Shaping a Minibinder Against Bacterial TsaE

A tyrosine sits at the end of a short helical stretch of TsaE, the bacterial tRNA threonylcarbamoyladenosine biosynthesis protein, in a site that mixes nonpolar side chains with acidic ones. Here a 67-residue minibinder is varied against that site. All structures and binding effects described are computed predictions, and none is a measurement.

Target sequence: MTIETNNPEETIELGKRLGLGLTKGTIIGFFGDLGSGKTTMIKGIAQGLGVKDLVKSPSFVVVTEYQGKFPVYHIDLYRINKPDELLEIGFFDYLYGDGVSLVEWAERAGNLLPDNAVKIKIEIINHNQRRITITNLSQPL

Starting binder: MSRYAFRFIRRLRRQLSRNLPFSRKDAQAILQVFYEFGSPEPFEELKRLLQSYYSRHGEPFEFRPEE

Predicted starting complex, target first:
Amino acid sequence: MTIETNNPEETIELGKRLGLGLTKGTIIGFFGDLGSGKTTMIKGIAQGLGVKDLVKSPSFVVVTEYQGKFPVYHIDLYRINKPDELLEIGFFDYLYGDGVSLVEWAERAGNLLPDNAVKIKIEIINHNQRRITITNLSQPL
Amino acid sequence: MSRYAFRFIRRLRRQLSRNLPFSRKDAQAILQVFYEFGSPEPFEELKRLLQSYYSRHGEPFEFRPEE
């Protein structure tokens, strides 16, 4: 499905609606250029999952864990270039663990992002507008 | 590496009484990474686990490494 948002608050609200419906074991890969709103939507998703911590972009930390109604693994693959680096950070342990995995720069995982992962592409239309395409979602928003 | 690899395998073993969390195609891709970049012990253990799972479900799985 494709949804357009007109400001960051709408992107957060969309993320919150998505987060409310997520179940244990859900894996979401995010695709989009720097500044497209991946972390903004992740803030909303985390809110929908009941995370009370402040969600922010990781700098040098590849994986950040939050606690909502179950664990939330915020994984930023921006600095990952090779598959062996995924093994080094425990990528599969998080993805197939007991929570929800939110993977920024998911293209860096290549075919190691599972076929059934939810995929969220965020395109910049203009300064305030985003086009958000969600695939493999088991339940409609 | 070996810490995370064995944790993943242990967690996966506990889940396999139900269903794998990934497809057969994903299983092949994961094993390929373990084969190419992991230690031999985690790779062999993961391969045995997946082959046992698929055998029990009537769909034998044979890992064919890409060269």
């Amino acid at each position: 499905m494709t949804i357009e948002t007109n400001n960051p608050e709408e992107t957060i609200e969309l993320g919150k609606r998505l987060g409310l419906g997520l179940t244990k074991g859900t894996i979401i890969g995010f695709f989009g250029d720097l500044g497209s709103g991946k972390t903004t939507m992740i803030k909303g998703i985390a809110q929908g999952l009941g995370v009370k911590d402040l969600v922010k972009s990781p700098s040098f930390v590849v994986v950040t864990e939050y606690q909502g109604k179950f664990p939330v693994y915020h994984i930023d693959l921006y600095r990952i270039n090779k598959p062996d680096e995924l093994l080094e950070i425990g990528f599969f342990d998080y993805l197939y663990g007991d929570g929800v995995s939110l993977v920024e720069w998911a293209e860096r995982a290549g075919n190691l992002l599972p076929d059934n992962a939810v995929k969220i592409k965020i395109e910049i239309i203009n300064h305030n507008q985003r086009r958000i395409t969600i695939t493999n979602l088991s339940q409609p928003l | 590496m070996s810490r995370y690899a064995f944790r993943f395998i242990r967690r996966l073993r506990r889940q396999l009484s139900r269903n794998l969390p990934f497809s057969r195609k994903d299983a092949q891709a994961i094993l390929q990474v373990f084969y190419e970049f992991g230690s031999p012990e985690p790779f062999e253990e993961l391969k045995r686990l997946l082959q046992s799972y698929y055998s029990r479900h009537g769909e034998p799985f044979e890992f064919r490494p890409e060269e």

The tyrosine is the target's Tyr96. At the start it meets binder Phe8 from helix 1, Ile30 from helix 2, and Pro21 and Phe22 from the loop between them. Each design applies one or more swaps to the running best, which is replaced only when the prediction improves.

The first design is D26W+F34Y+G38Q. In binder helix 2, Asp26 rests on target Pro114 and Asp115, hydrogen bonding to the latter's backbone despite their like charges, and Phe34 covers target Leu87 and Phe92. Gly38, just past the helix, grazes Leu87. Modeling suggests that the binder loses affinity, so the starting design stays. Trp26 shifts to target Tyr96 and Leu112, Tyr34 loses Phe92, and Gln38 leans on Leu87. The new contacts may not repay those given up, though no single swap can be blamed.

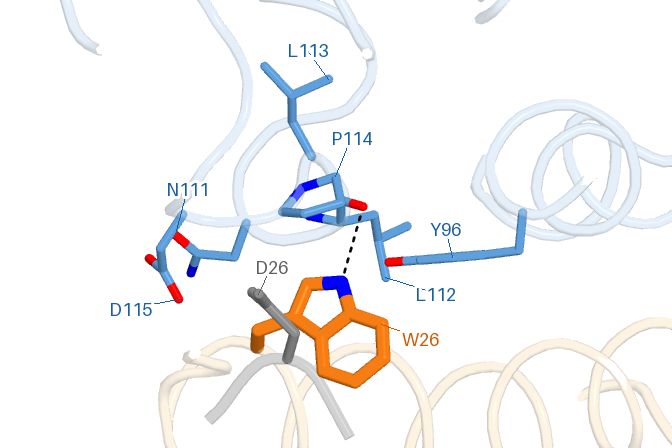
D26W near target Tyr96, Leu112, Pro114 and Asp115, with the old side chain gray, the new one orange and target residues blue. Only one of the repeated predictions is pictured each time, with dashes for its possible hydrogen bonds; some don't hold up in repeat predictions, and the text doesn't count them.

Next comes M1L+Y4P+F22M+F37Y. Binder Met1 touches target Leu87, Tyr4 in helix 1 lies over Ile89 and Gly90, Phe22 meets Tyr96, and Phe37 in helix 2 covers Pro83 and Asp84. The model reports improved binding, and all four swaps are carried forward. Met22 and Tyr37 keep their predecessors' partners, while Leu1 has no lasting contact and Pro4 only skims the target. Proline often suits the first turn of a helix, but the contacts do not explain the gain.

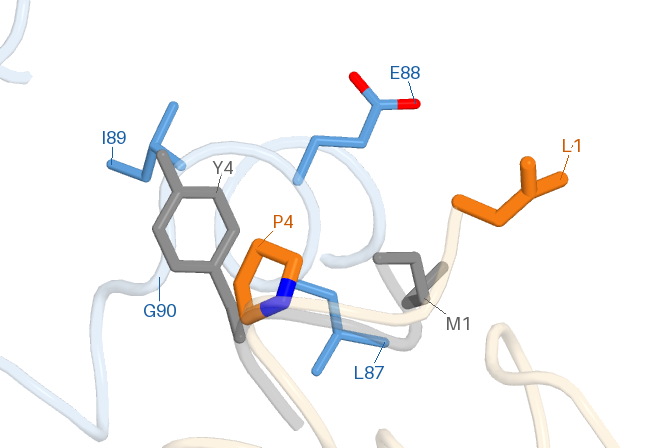
Y4P and M1L beside target Leu87, Glu88, Ile89 and Gly90.

In F8L+I30D+Y37G, the outgoing Phe8 touches target Phe92, Asp93 and Tyr96, Ile30 shares those two rings, and Tyr37 covers Pro83 and Asp84. If the binder acquires these swaps, the complex is predicted to be far less stable, and they are dropped. The model cannot place the binder reliably. A carboxylate pressed against aromatic rings is probably costly, as may be a smaller residue at position 8 and a flexible glycine in a helix.

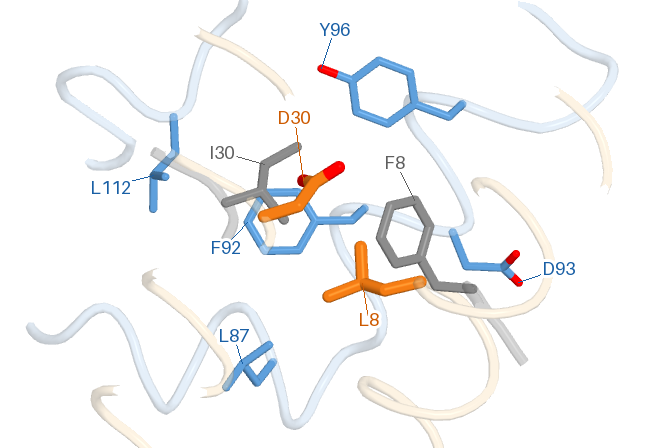
F8L and I30D laid onto the earlier design's pose, near target Phe92, Asp93 and Tyr96.

R11L replaces a helix 1 arginine that forms salt bridges with target Asp93 and Asp98 and touches Gly97. According to the structural model, the swap increases binding, and it joins the running best. Leu11 lies against Asp93 and Tyr96, and the binder's N-terminal end gains contact with target Leu87 and Glu88. Exposed salt bridges often yield little because water competes for the charges, so nonpolar cover for Tyr96 is plausibly worth more.

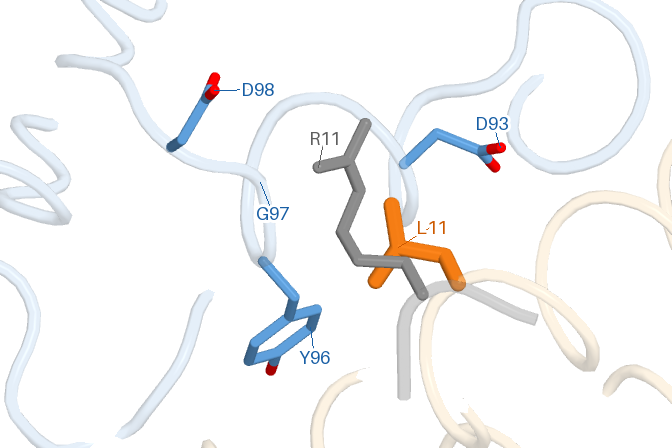
R11L with target Asp93, Tyr96, Gly97 and Asp98.

K25R+G38V changes a helix 2 lysine paired with target Asp115 and a loop glycine with no regular partner. Owing to these swaps, the modelled complex strengthens, and both are kept. Arg25 preserves the salt bridge, and Val38 brushes target Leu87. Arginine's broad charged group may suit the aspartate better, or valine may steady the loop, but the contacts change too little to say.

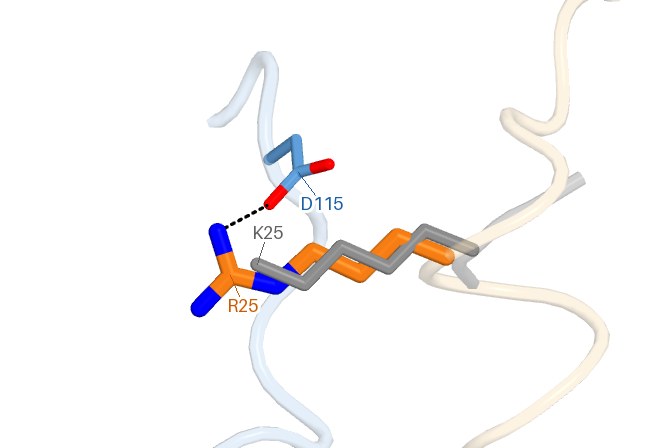
K25R beside target Asp115.

The design L1K+L11A+Q15M+R25P follows. In the running best, Leu1 touches target Glu88, Leu11 meets Asp93 and Tyr96, Gln15 in helix 1 hydrogen bonds to the Tyr96 backbone, and Arg25 pairs with Asp115. With these swaps in place, the binder is predicted to fall far below the running best and is set aside. Met15 touches Tyr96 without the hydrogen bond, Lys1 and Ala11 hardly reach the target, and Pro25 loses the salt bridge. Binder Phe8 also leaves Tyr96, so both helices probably lose grip.

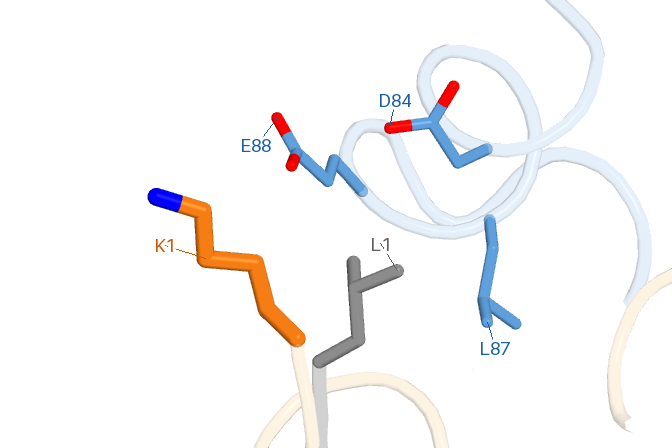
L1K near target Asp84, Leu87 and Glu88.

V33L+E67N alters a helix 2 valine that contacts target Pro83 and Leu112, along with the binder's free C-terminal residue. Modeling suggests that affinity stays about the same, and neither swap is kept. The longer Leu33 also reaches target Phe92, apparently to little effect, while Asn67 remains off the interface.

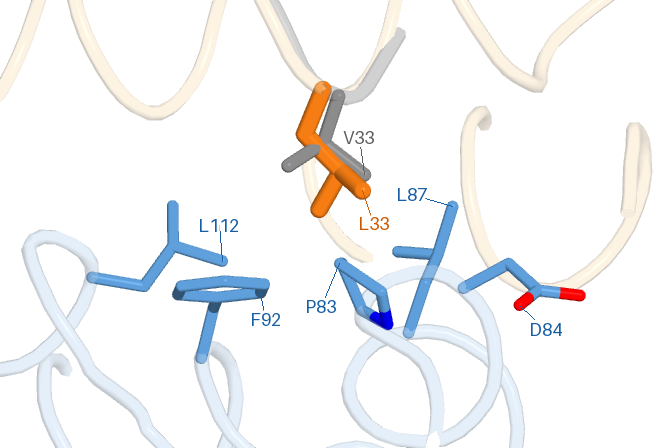
V33L among target Pro83, Phe92 and Leu112.

E66V changes a glutamate in the binder's tail that has no persistent target contact. The model reports essentially unaltered binding, and the running best stands. Val66 is likewise unengaged, which probably explains the result. A hydrogen bond appears between binder Gln15 and target Asp98 without evident benefit.

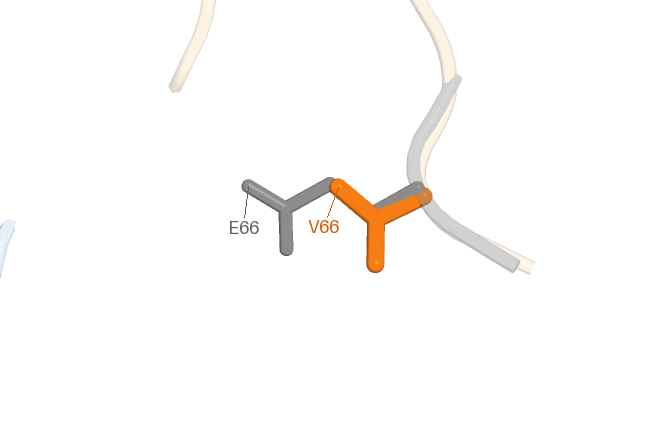
E66V, with no target residue close enough to be drawn.

R18K+V33L+E67N combines the earlier pair with a swap at Arg18 in helix 1. Of the old residues, only Val33 holds the target, at Pro83 and Leu112. If the binder acquires all three, the complex is expected to be about as stable as before, so none is retained. Leu33 again reaches target Phe92, and Lys18, still positive and unpaired, seems to change little.

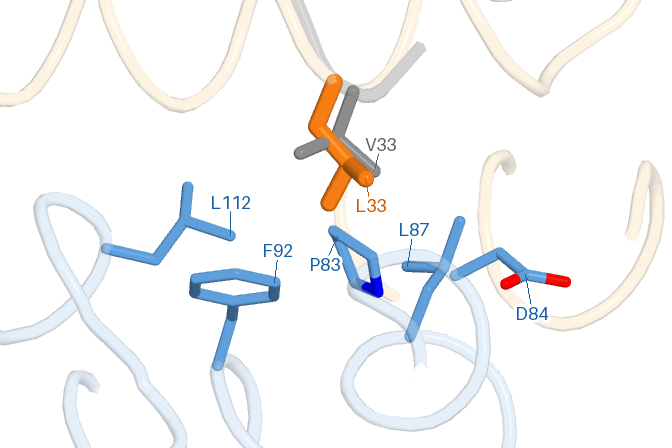
V33L with target Pro83, Leu87, Phe92 and Leu112.

M22Y+Y37W exchanges the loop methionine on target Tyr96 and the helix 2 tyrosine on Pro83 and Asp84. According to the structural model, the pair greatly decreases binding and is discarded. Tyr22 still meets Tyr96, and Trp37 adds target Lys82, but binder Phe8 loses Asp93 and Tyr96. Extra bulk at either edge may pry the center of the interface apart.

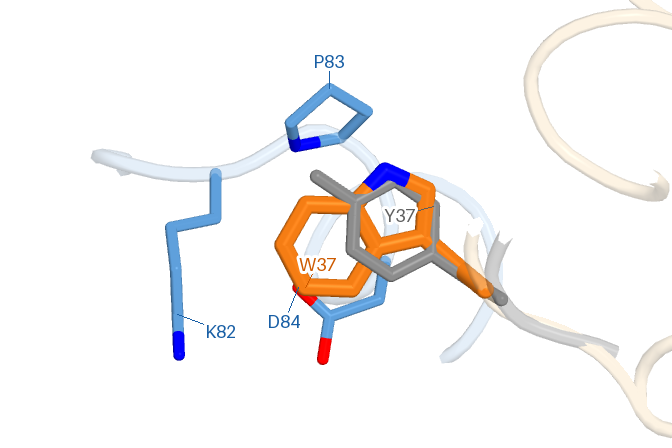
Y37W beside target Lys82, Pro83 and Asp84.

V33L now appears alone, replacing the valine against target Pro83 and Leu112. The modelled complex holds about as well as before, and valine stays. Leu33 adds target Phe92 once more. This spot seems to accommodate either branched side chain, and an added contact need not improve predicted affinity.

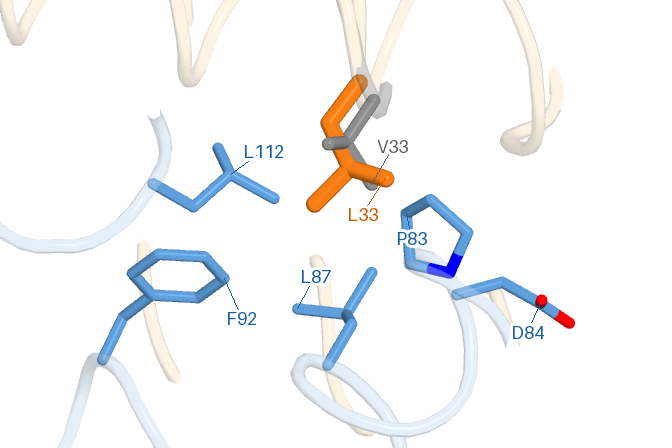
V33L facing target Pro83, Phe92 and Leu112.

In A5S+F8K+L11V+R25K, the outgoing Ala5 of helix 1 grazes target Leu87, Phe8 and Leu11 share Asp93 and Tyr96, Phe8 also meets Phe92, and Arg25 pairs with Asp115. With these swaps in place, the binder is predicted to underperform the running best by a wide margin and is dropped. No dependable bound arrangement emerges. Although the target is acidic here, lysine at position 8 would face aromatic rings, a likely penalty that cannot be separated from the other swaps.

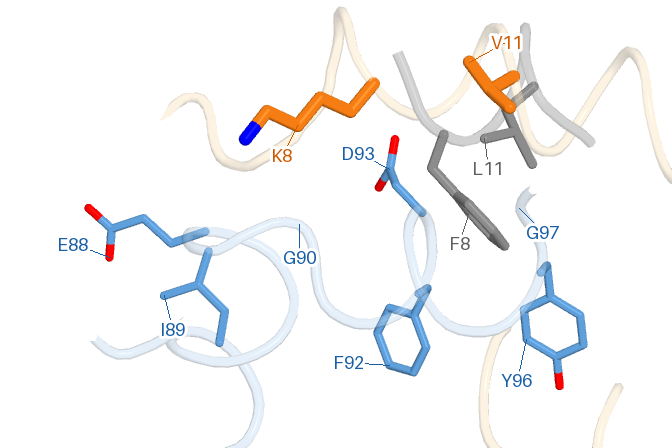
F8K and L11V laid onto the earlier design's pose, near target Phe92, Asp93 and Tyr96.

P21E+M22R changes the loop between the helices, where Pro21 lightly contacts target Tyr96 and Asn116 and Met22 rests on Tyr96. Modeling suggests that the binder loses a great deal of affinity, and the running best is unchanged. The model finds no trustworthy placement. Charged residues may make poor cover for the tyrosine ring, and removing proline may loosen the loop.

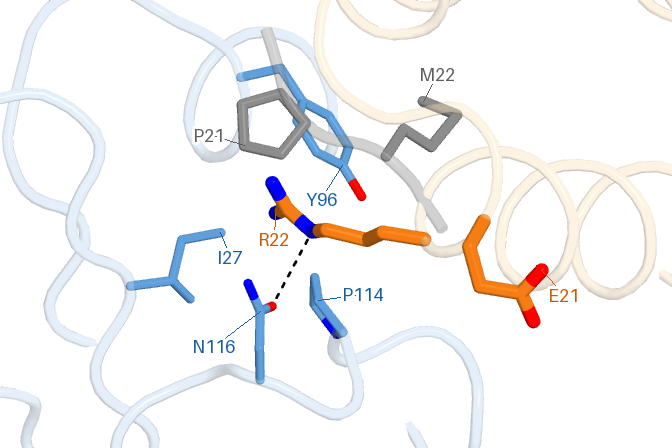
M22R and P21E near target Tyr96, Pro114 and Asn116.

N19G+V33L+E66V joins two familiar swaps to one just after helix 1. Binder Asn19 and Glu66 have no stable partners, while Val33 touches target Pro83 and Leu112. The model reports improved binding, and this becomes the running best. Leu33 reaches target Phe92. Gly19 makes no lasting contact, but nearby binder Leu20 settles on Tyr96, Arg18 forms a salt bridge with target Asp98, and Gln15 hydrogen bonds to that same aspartate. Since V33L and E66V are each neutral alone, glycine plausibly helps by letting the loop turn differently, although a combined effect remains possible.

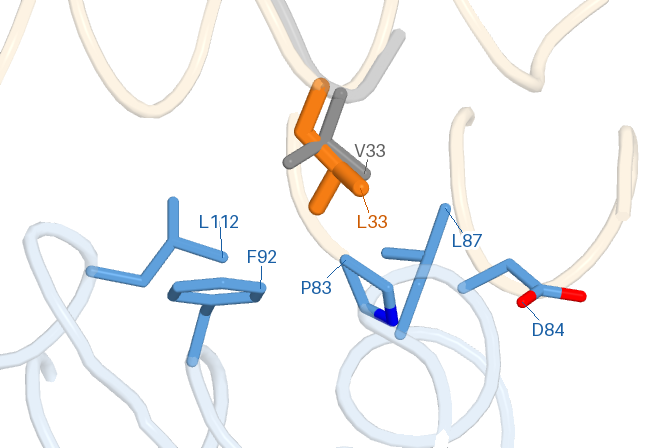
V33L near target Pro83, Asp84, Phe92 and Leu112.

Y37E replaces the binder ring lying over target Pro83 and Asp84. If the binder acquires it, the complex is predicted to be about as stable as before, and tyrosine stays. Glu37 loses Pro83 and sits against the like-charged Asp84. This edge may be wet enough for water to soften the repulsion.

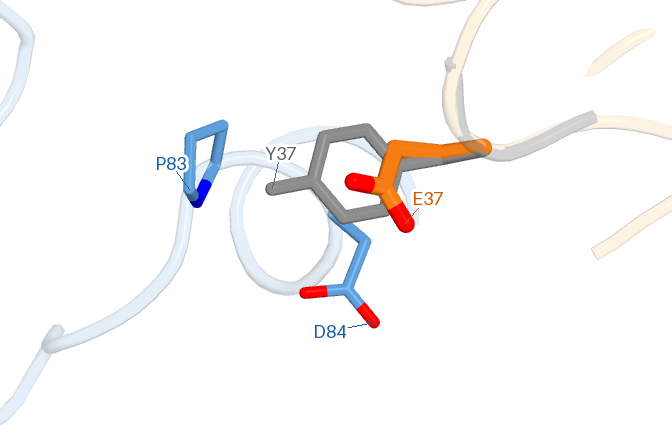
Y37E beside target Pro83 and Asp84.

F8Y adds a hydroxyl to the helix 1 ring that contacts target Phe92, Asp93 and Tyr96. According to the structural model, it decreases binding and is not kept. Tyr8 hydrogen bonds to Tyr96 and trades Asp93 for target Leu87, but binder Gln15 loses its hydrogen bonds and Arg18 its salt bridge. Making room for the hydroxyl probably shifts helix 1, costing more than the new bond returns.

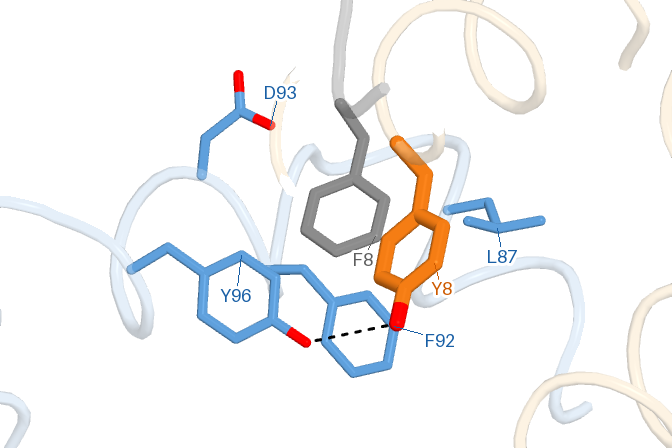
F8Y among target Leu87, Phe92, Asp93 and Tyr96.

Y37F removes the hydroxyl from the binder ring on target Pro83 and Asp84, restoring the starting residue. The modelled complex remains about as strong, and the running best stands. Phe37 keeps both partners, which suggests that the hydroxyl contributes little and that the earlier gain involving F37Y may have come from its companions.

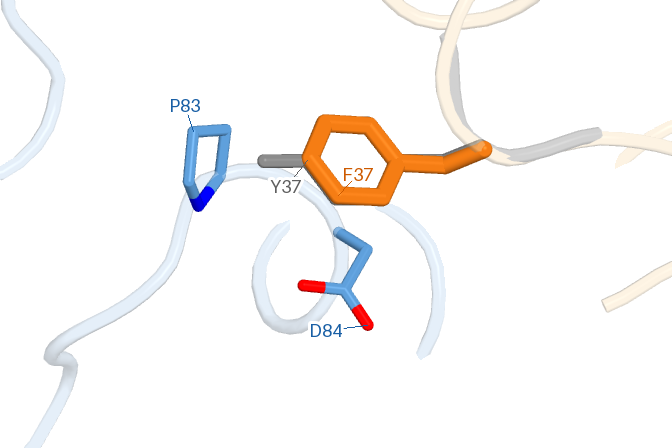
Y37F against target Pro83 and Asp84.

L20Y replaces the loop leucine resting on target Tyr96. With it in place, the binder is predicted to roughly match the running best, so leucine stays. Tyr20 keeps Tyr96 and hydrogen bonds to the backbone of target Leu95, perhaps merely replacing a bond to water.

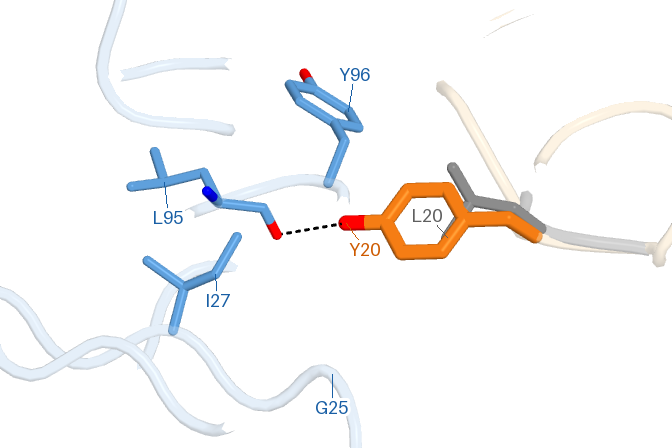
L20Y near target Leu95 and Tyr96.

The overall best is the design produced by N19G+V33L+E66V. Relative to the start it carries M1L+Y4P+R11L+N19G+F22M+K25R+V33L+F37Y+G38V+E66V, and it is predicted to bind far better, with a confidently modelled interface.

Final binder: LSRPAFRFIRLLRRQLSRGLPMSRRDAQAILQLFYEYVSPEPFEELKRLLQSYYSRHGEPFEFRPVE

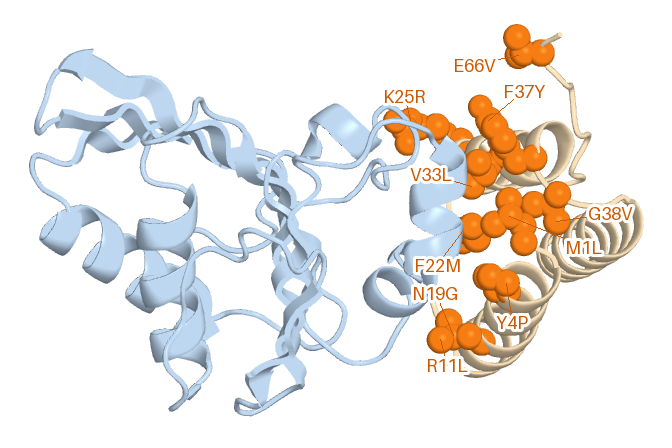
The whole final complex, with the target pale blue, the binder pale orange and side chains that differ from the start as orange spheres.

The predictions favor a binder that surrounds target Tyr96 and Phe92 with nonpolar side chains: phenylalanine at position 8, leucine at 11, methionine at 22 and isoleucine at 30, with leucine or tyrosine at 20. Single swaps support Phe8 over tyrosine and Leu11 over arginine, whereas the evidence for Met22 and Ile30 comes from combinations. Around this core, the favored design sets Gln15 and Arg18 against target Asp98, possibly helped by Gly19, and Ser23, Arg25 and Asp26 against the target loop bearing Asp115.

Binder position 33 accepts valine or leucine, position 37 accepts tyrosine, phenylalanine or glutamate, and the tail appears to matter little. The predictions disfavor designs that put charge at 8, 22 or 30, or that combine a shrunken residue at 11 with proline at 25. They also disfavor added bulk or hydrogen bonds that come at the expense of existing contacts around target Tyr96.